# Minibinder variants against holo-[acyl-carrier-protein] synthase

Target, holo-[acyl-carrier-protein] synthase: MIVGVGIDVVDVARFMATIERVPALRTRLFTPDERDLPDASLAARFAAKEAIAKALGAPPGMSWQDATVRRVVGAQPVVEMTGTVLARARELGVDRFHLSISHDAGIASAMVVAERD

Starting binder: MVRLKSPLGISVEFYRENGRIKAEMRSKDKKIKVKVEPISENDYILEVYVNGKLVKTISPENDEDKDLIDEFKSESPDSLTLVGLYLLDIVEKQ

Backbone model:
């Protein structure tokens, strides 16, 4: 059963210019493991975190570091949830996320489907 | 309209008033005020007060702040999220 869906689109160059000028944003948006990723990957992670929040009903107070995207070659990316994101997912009965990420033409995009059995 | 809340319970909300975007921050433990000062038709300074003390001026003339002011001016939800996260960082360090 689909609980929610989210989509987000990010201008890579604009996003990277902002977080390069303001290091505090990198720290608040990304986990230590994510912070060393290439620019397009960081922008895609931001898009994914926004899409996850939208799929969960965009509640205030969700921490951006509590949703992490893991990639395995040859498989779809997987959402790892902790803290505030996990708590919200449990509140809605969500037990599975489906995530698709794309980067093309200077745009990073992410689509999320939140599902419960 | 964008609303954020940190793990420490401090919130920020952006809204329109008389055709201009405003920022409001709330905390149980601190009195926070964000003043949005127009300096031209399309440019702004943001001043952050905590407990009556000016703790940060965000100005387009500062390299660190220039891109944040550009994000604020765009008023898009993603851009305001970035501005809001920076405001939370400033206040939480007080």
């Amino acid at each position: 059963m689909i609980v929610g869906v989210g989509i987000d689109v990010v201008d890579v160059a604009r996003f990277m210019a902002t977080i390069e000028r303001v290091p505090a944003l990198r720290t608040r948006l990304f986990t230590p493991d994510e912070r060393d990723l290439p620019d397009a990957s960081l922008a895609a992670r931001f898009a994914a975190k926004e899409a996850i929040a939208k799929a969960l009903g965009a509640p205030p107070g969700m921490s951006w570091q509590d949703a992490t995207v893991r990639r395995v070659v040859g498989a779809q990316p997987v959402v790892e949830m902790t803290g505030t994101v996990l708590a919200r997912a449990r509140e809605l009965g969500v037990d599975r996320f489906h995530l698709s990420i794309s980067h093309d033409a200077g745009i990073a995009s992410a689509m999320v489907v939140a599902e419960r059995d | 309209m964008v609303r954020l809340k940190s793990p420490l319970g401090i919130s920020v909300e952006f809204y329109r008033e008389n055709g201009r975007i405003k920022a409001e921050m709330r905390s149980k433990d601190k009195k926070i005020k964000v003043k949005v000062e127009p300096i031209s038709e399309n440019d702004y300074i943001l001043e952050v007060y905590v407990n009556g003390k000016l703790v940060k001026t965000i100005s387009p003339e500062n390299d660190e702040d220039k891109d944040l002011i550009d994000e604020f001016k765009s008023e898009s939800p993603d851009s305001l999220t970035l501005v809001g996260l920076y405001l939370l960082d400033i206040v939480e360090k007080q």

All structures here are computed, so every effect on binding is a prediction rather than a measurement.

## The binder's first strand and two helices

In trial 1, the predicted affinity conferred by the binder mutations K5V/E64M/D70K trails that of the starting design, which is the reference until a variant outranks it. In the reference, binder K5 rests against target G61, while E64 and D70 only graze target R21 and R14, respectively. The variant cannot be placed reliably, so the cause is unclear.

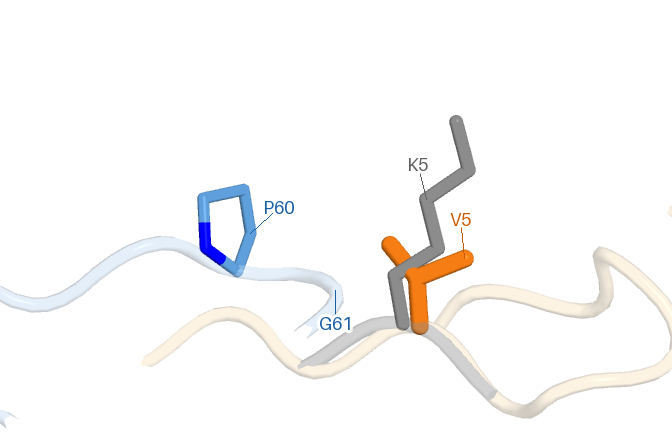
K5V near target P60 and G61, with the old side chain in gray, the new one in orange and target residues in blue. In every panel, a dashed line is a polar contact in that particular model; the text goes by what most predictions agree on, which may be fewer bonds.

Computed scoring of E64L/D89W in trial 2 places it far below the reference. Binder D89 lies against target A24 and forms a salt bridge with target R28, which tryptophan cannot make. That loss is a plausible cause, though the new contacts are uncertain and position 64 changes too.

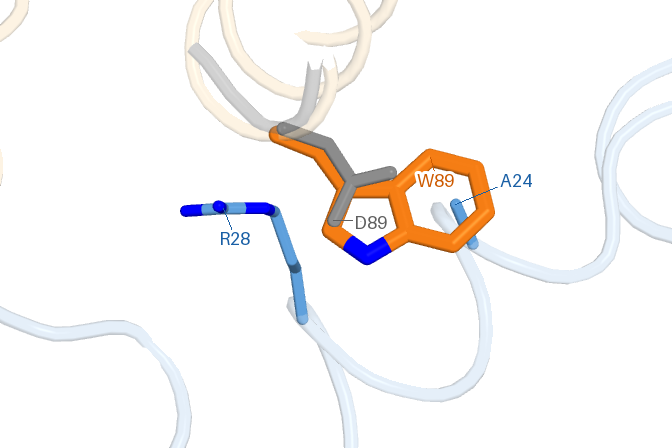
D89W beside target A24 and R28, with the variant laid onto the earlier design's pose.

Trial 3, K5G/L82F, has greatly diminished predicted affinity versus the reference. Binder L82, on the second helix, nestles among target F15, T18, L25 and F46. Phenylalanine may be too bulky for this mostly hydrophobic pocket, and glycine may loosen the strand, but no dependable model separates the two.

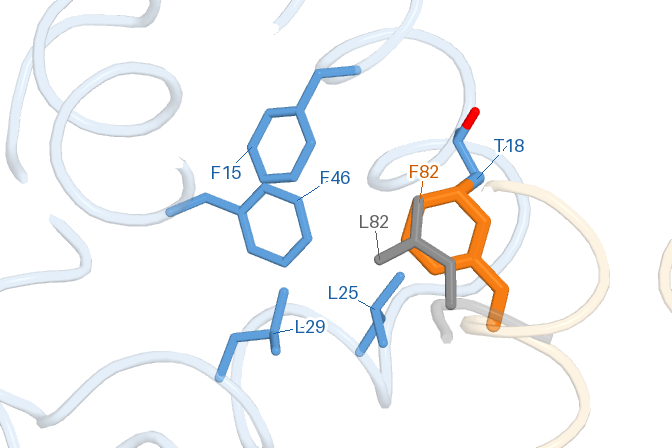
L82F among target F15, T18, L25, L29 and F46.

When D67W/L85D/L88Y is applied in trial 4, modeled binding should weaken sharply. The mutations remove binder D67's salt bridge to target R21 and binder L85's packing against target L29 and W64, and put a large ring near target R28. Where the new side chains settle is unresolved.

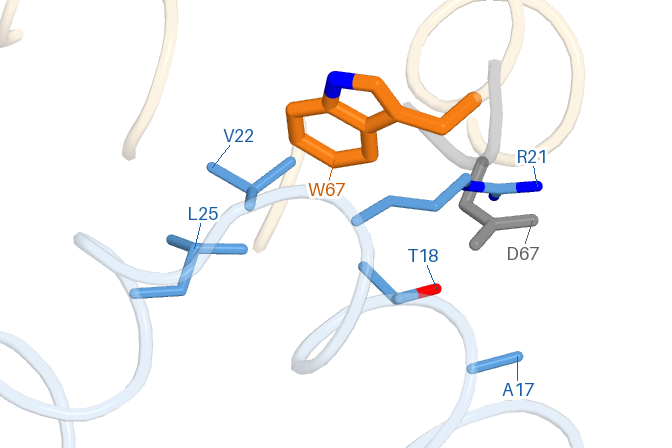
D67W near target T18, R21 and V22.

If E64N/D78S is introduced, as in trial 5, binding is predicted to weaken. Binder D78 leans on target F46 and sits close to the like charges of target D8 and E50. Serine might ease that repulsion, yet the pair brings no gain, and the model is too uncertain to say why.

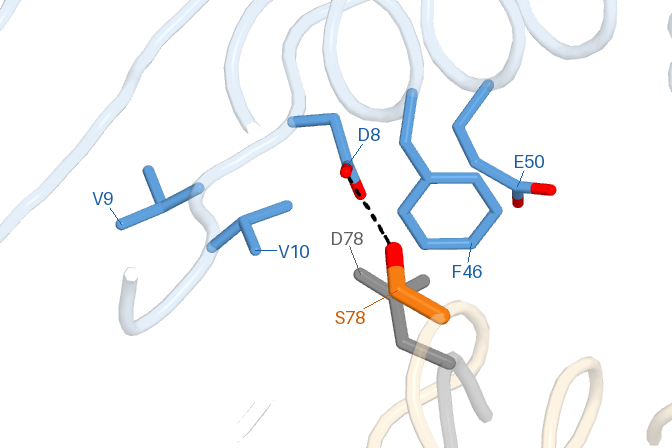
D78S near target D8, F46 and E50.

One would expect the K5M/L82V variant of trial 6 to bind far more weakly than the reference. Valine is shorter than leucine and less suited to a helix, so it may underfill the pocket around target F15 and F46. No trustworthy geometry confirms this, and K5M may contribute.

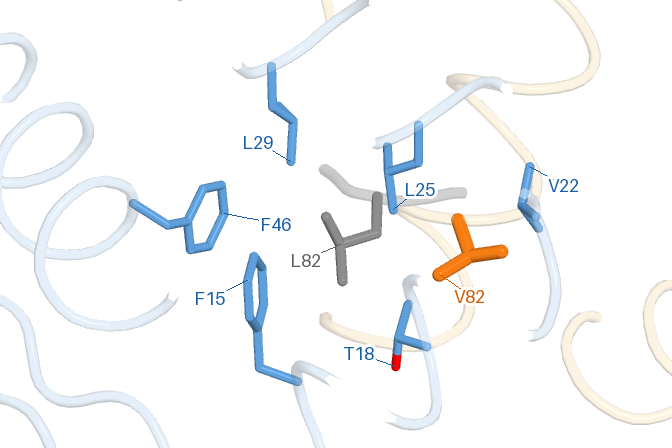
L82V among target F15, T18, L25 and F46.

## Around target R21 and R28

In trial 7, the predicted affinity conferred by E64D/D67A exceeds that of the reference. On the binder's first helix, E64 only skims target R21, whereas D64 forms a salt bridge with it. Binder A67 gives up the aspartate's bridge to that arginine but still packs against it, and binder K5 gains a backbone hydrogen bond to target P60. The charge pair may be better placed at position 64, though neither mutation is tested alone. Both carry forward in the new reference.

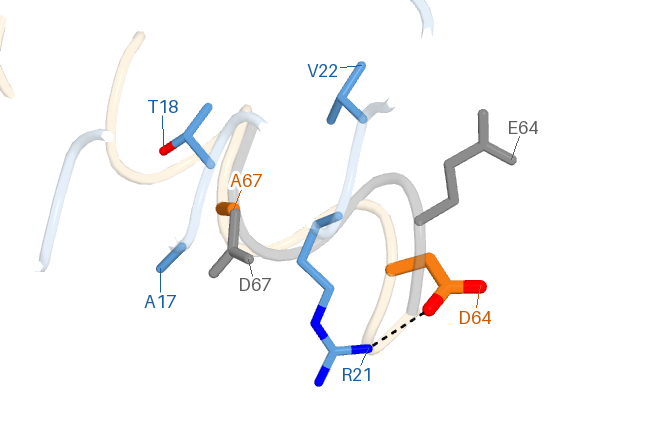
D67A and E64D near target T18, R21 and V22.

Modeling places S6F/L85Y, trial 8, far below this reference. Binder S6 lies at the fringe of target R28, and binder L85 fits against target L29 and W64. Two added rings could crowd this region, although their positions cannot be established.

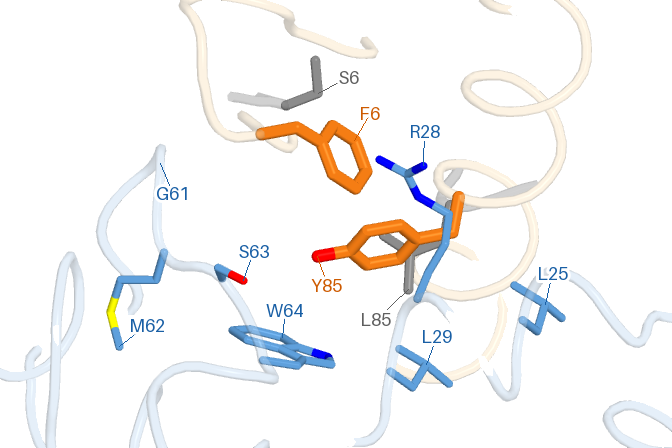
L85Y and S6F near target R28, L29 and W64.

For R3N/S79E/L88G in trial 9, predicted affinity is much diminished. Binder R3 rests on target P60, while S79 and L88 hardly reach the target. Glycine may destabilize the second helix and asparagine may lose the proline contact, but no clear binding arrangement emerges.

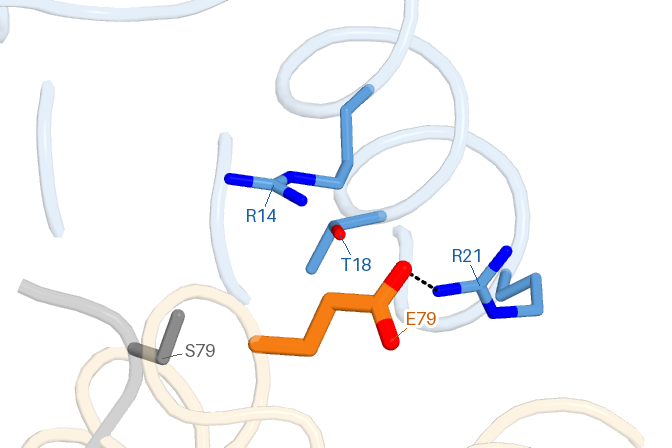
S79E near target R14, T18 and R21.

With D64E/A67E/Y86R applied in trial 10, binding is expected to weaken greatly. The salt bridge to target R21 moves from binder position 64 back to 67, and binder E71 stops packing on target T18. Binder R86 still meets target V22, as the tyrosine does, but a charged group probably suits that nonpolar surface less well. Any of these changes could contribute.

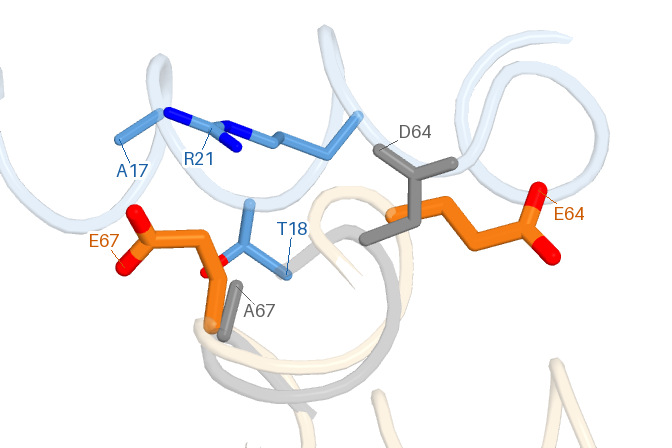
A67E and D64E near target A17, T18 and R21.

## The hydrophobic center

If D64P/D78P/L82F is introduced, as in trial 11, predicted binding falls steeply. It removes binder D64's salt bridge, puts a proline in each helix and again enlarges the pocket residue L82. Backbone strain and crowding are both plausible, but the bound structure is undetermined.

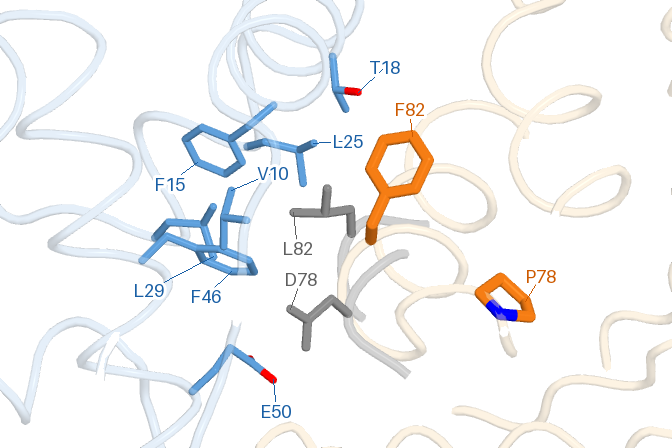
L82F and D78P near target F15, L25, F46 and E50.

One would expect D64N/L68F/L82K, trial 12, to bind much more weakly than the reference. It neutralizes the acid paired with target R21, enlarges the side chain on target V22 and offers a charge to the hydrophobic pocket. Burying lysine is usually costly, though the modeling does not settle where it goes.

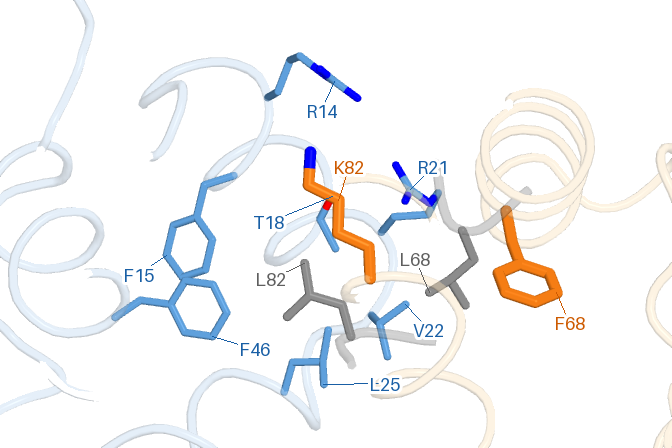
L82K and L68F near target F15, V22, L25 and F46.

In trial 13, the computed affinity conferred by D70Q/S74W/T81W falls far behind that of the reference. Binder D70 has a backbone hydrogen bond with target R14, binder S74 brushes the same arginine, and binder T81 lies against target W64. There may be no room for two tryptophans, but no reliable placement is available to check.

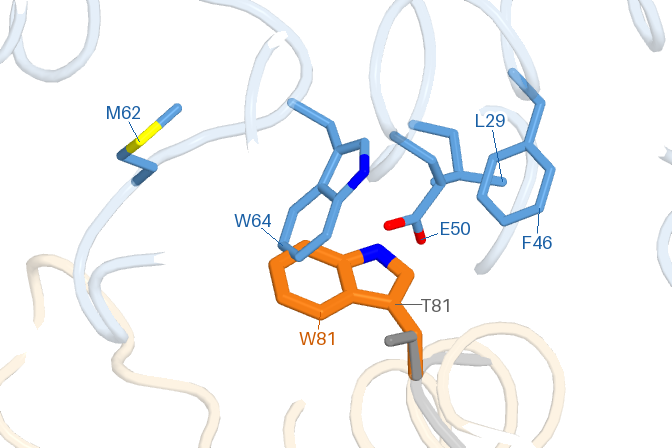
T81W near target F46, E50 and W64, with the variant laid onto the earlier design's pose.

## Target W64 and the arginine rim

Computed scoring of D63E/L68I/L85E in trial 14 places it far above the reference. Binder E85 gives up leucine's contact with target L29 but still packs on target W64. It adds a hydrogen bond to that tryptophan, plus a salt bridge and a backbone hydrogen bond to target R28. Glutamate seems long enough to pack with its stem while reaching polar partners with its tip, which the shorter aspartate of trial 4 may not manage.

In a binder loop, E63 forms a salt bridge with target R21, which D63 scarcely reaches. Binder I68 keeps the contact with target V22, and binder K5 loses its backbone bond to target P60. All three mutations carry forward in the new reference.

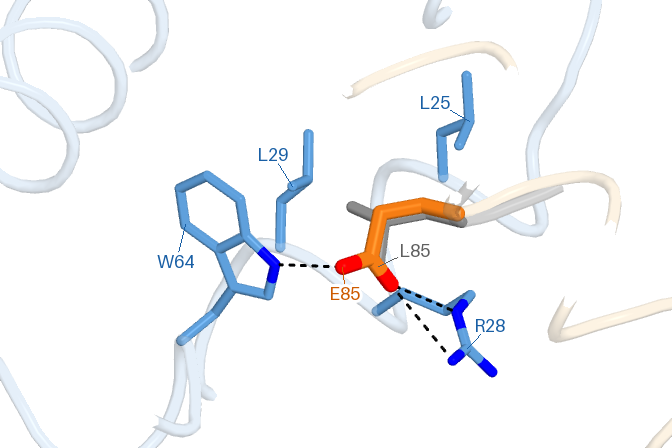
L85E near target L25, R28, L29 and W64.

Trial 15, E17D/N42D/E85L, has diminished predicted affinity versus this reference. Binder L85 regains target L29 but loses the polar bonds to target R28 and W64, while binder R3 picks up packing on target P60. Binder positions 17 and 42 have no steady target contact before or after, so losing the glutamate at 85 is the likeliest cause.

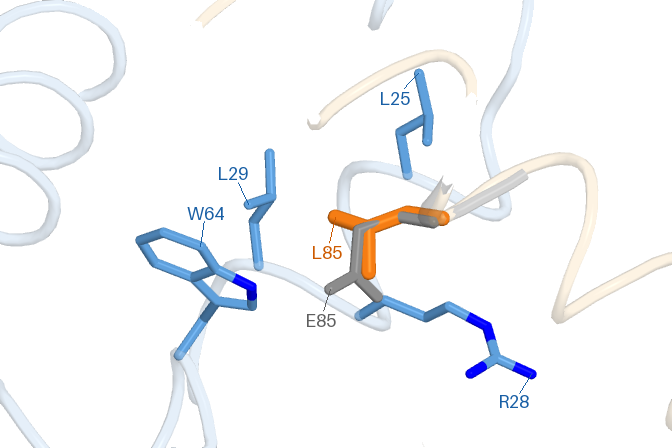
E85L near target L25, R28, L29 and W64.

When A67L/D70Q/L88Y is applied in trial 16, modeled binding should weaken sharply. Binder L67 packs on target R21 as alanine does, and binder Y88 remains marginal to target R28. Binder Q70 loses the backbone bond to target R14, and binder D89 loses its salt bridge to target R28. These losses appear to outweigh binder T81's new contacts with target F46 and E50.

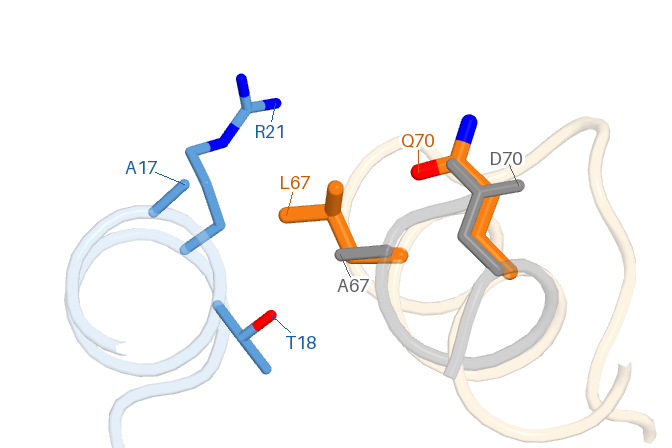
A67L and D70Q near target A17, T18 and R21.

## The whole interface

The best design is that of trial 14. It carries D63E/E64D/D67A/L68I/L85E, has a confidently modeled interface and is predicted to bind far better than the start.

Final binder: MVRLKSPLGISVEFYRENGRIKAEMRSKDKKIKVKVEPISENDYILEVYVNGKLVKTISPENEDDKAIIDEFKSESPDSLTLVGEYLLDIVEKQ

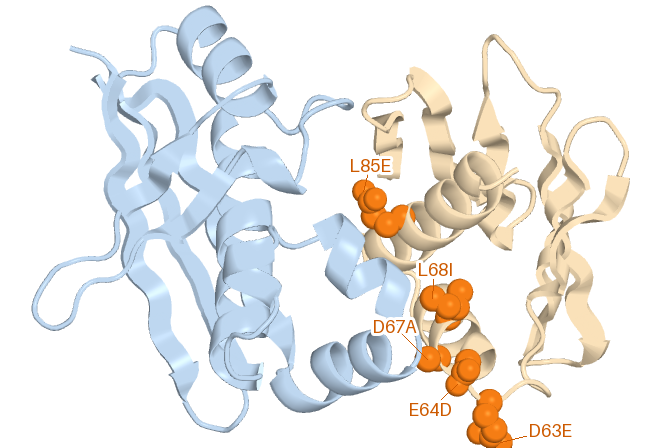
The final complex, with the target in pale blue, the binder in pale orange and the side chains that differ from the start as orange spheres.

The predictions favor a closely fitted hydrophobic center. Binder L82 fills the pocket of target F15, L25 and F46, binder I68 and Y86 cover target V22, and the small binder T81 rests on target W64. Every variant replacing L82 ranks far lower, though each has other mutations too.

Around that center, they favor acidic side chains facing the target's arginines: E63 for R21, D70 and E71 for R14, and E85, D89 and E92 for R28. Binder position 85 does best with glutamate, which both packs and hydrogen bonds, while alanine suffices at 67.

The combinations they disfavor include a larger, smaller or charged residue at binder position 82, bulky rings at 81, 85 or 89, arginine at 86, and proline or glycine in the helices.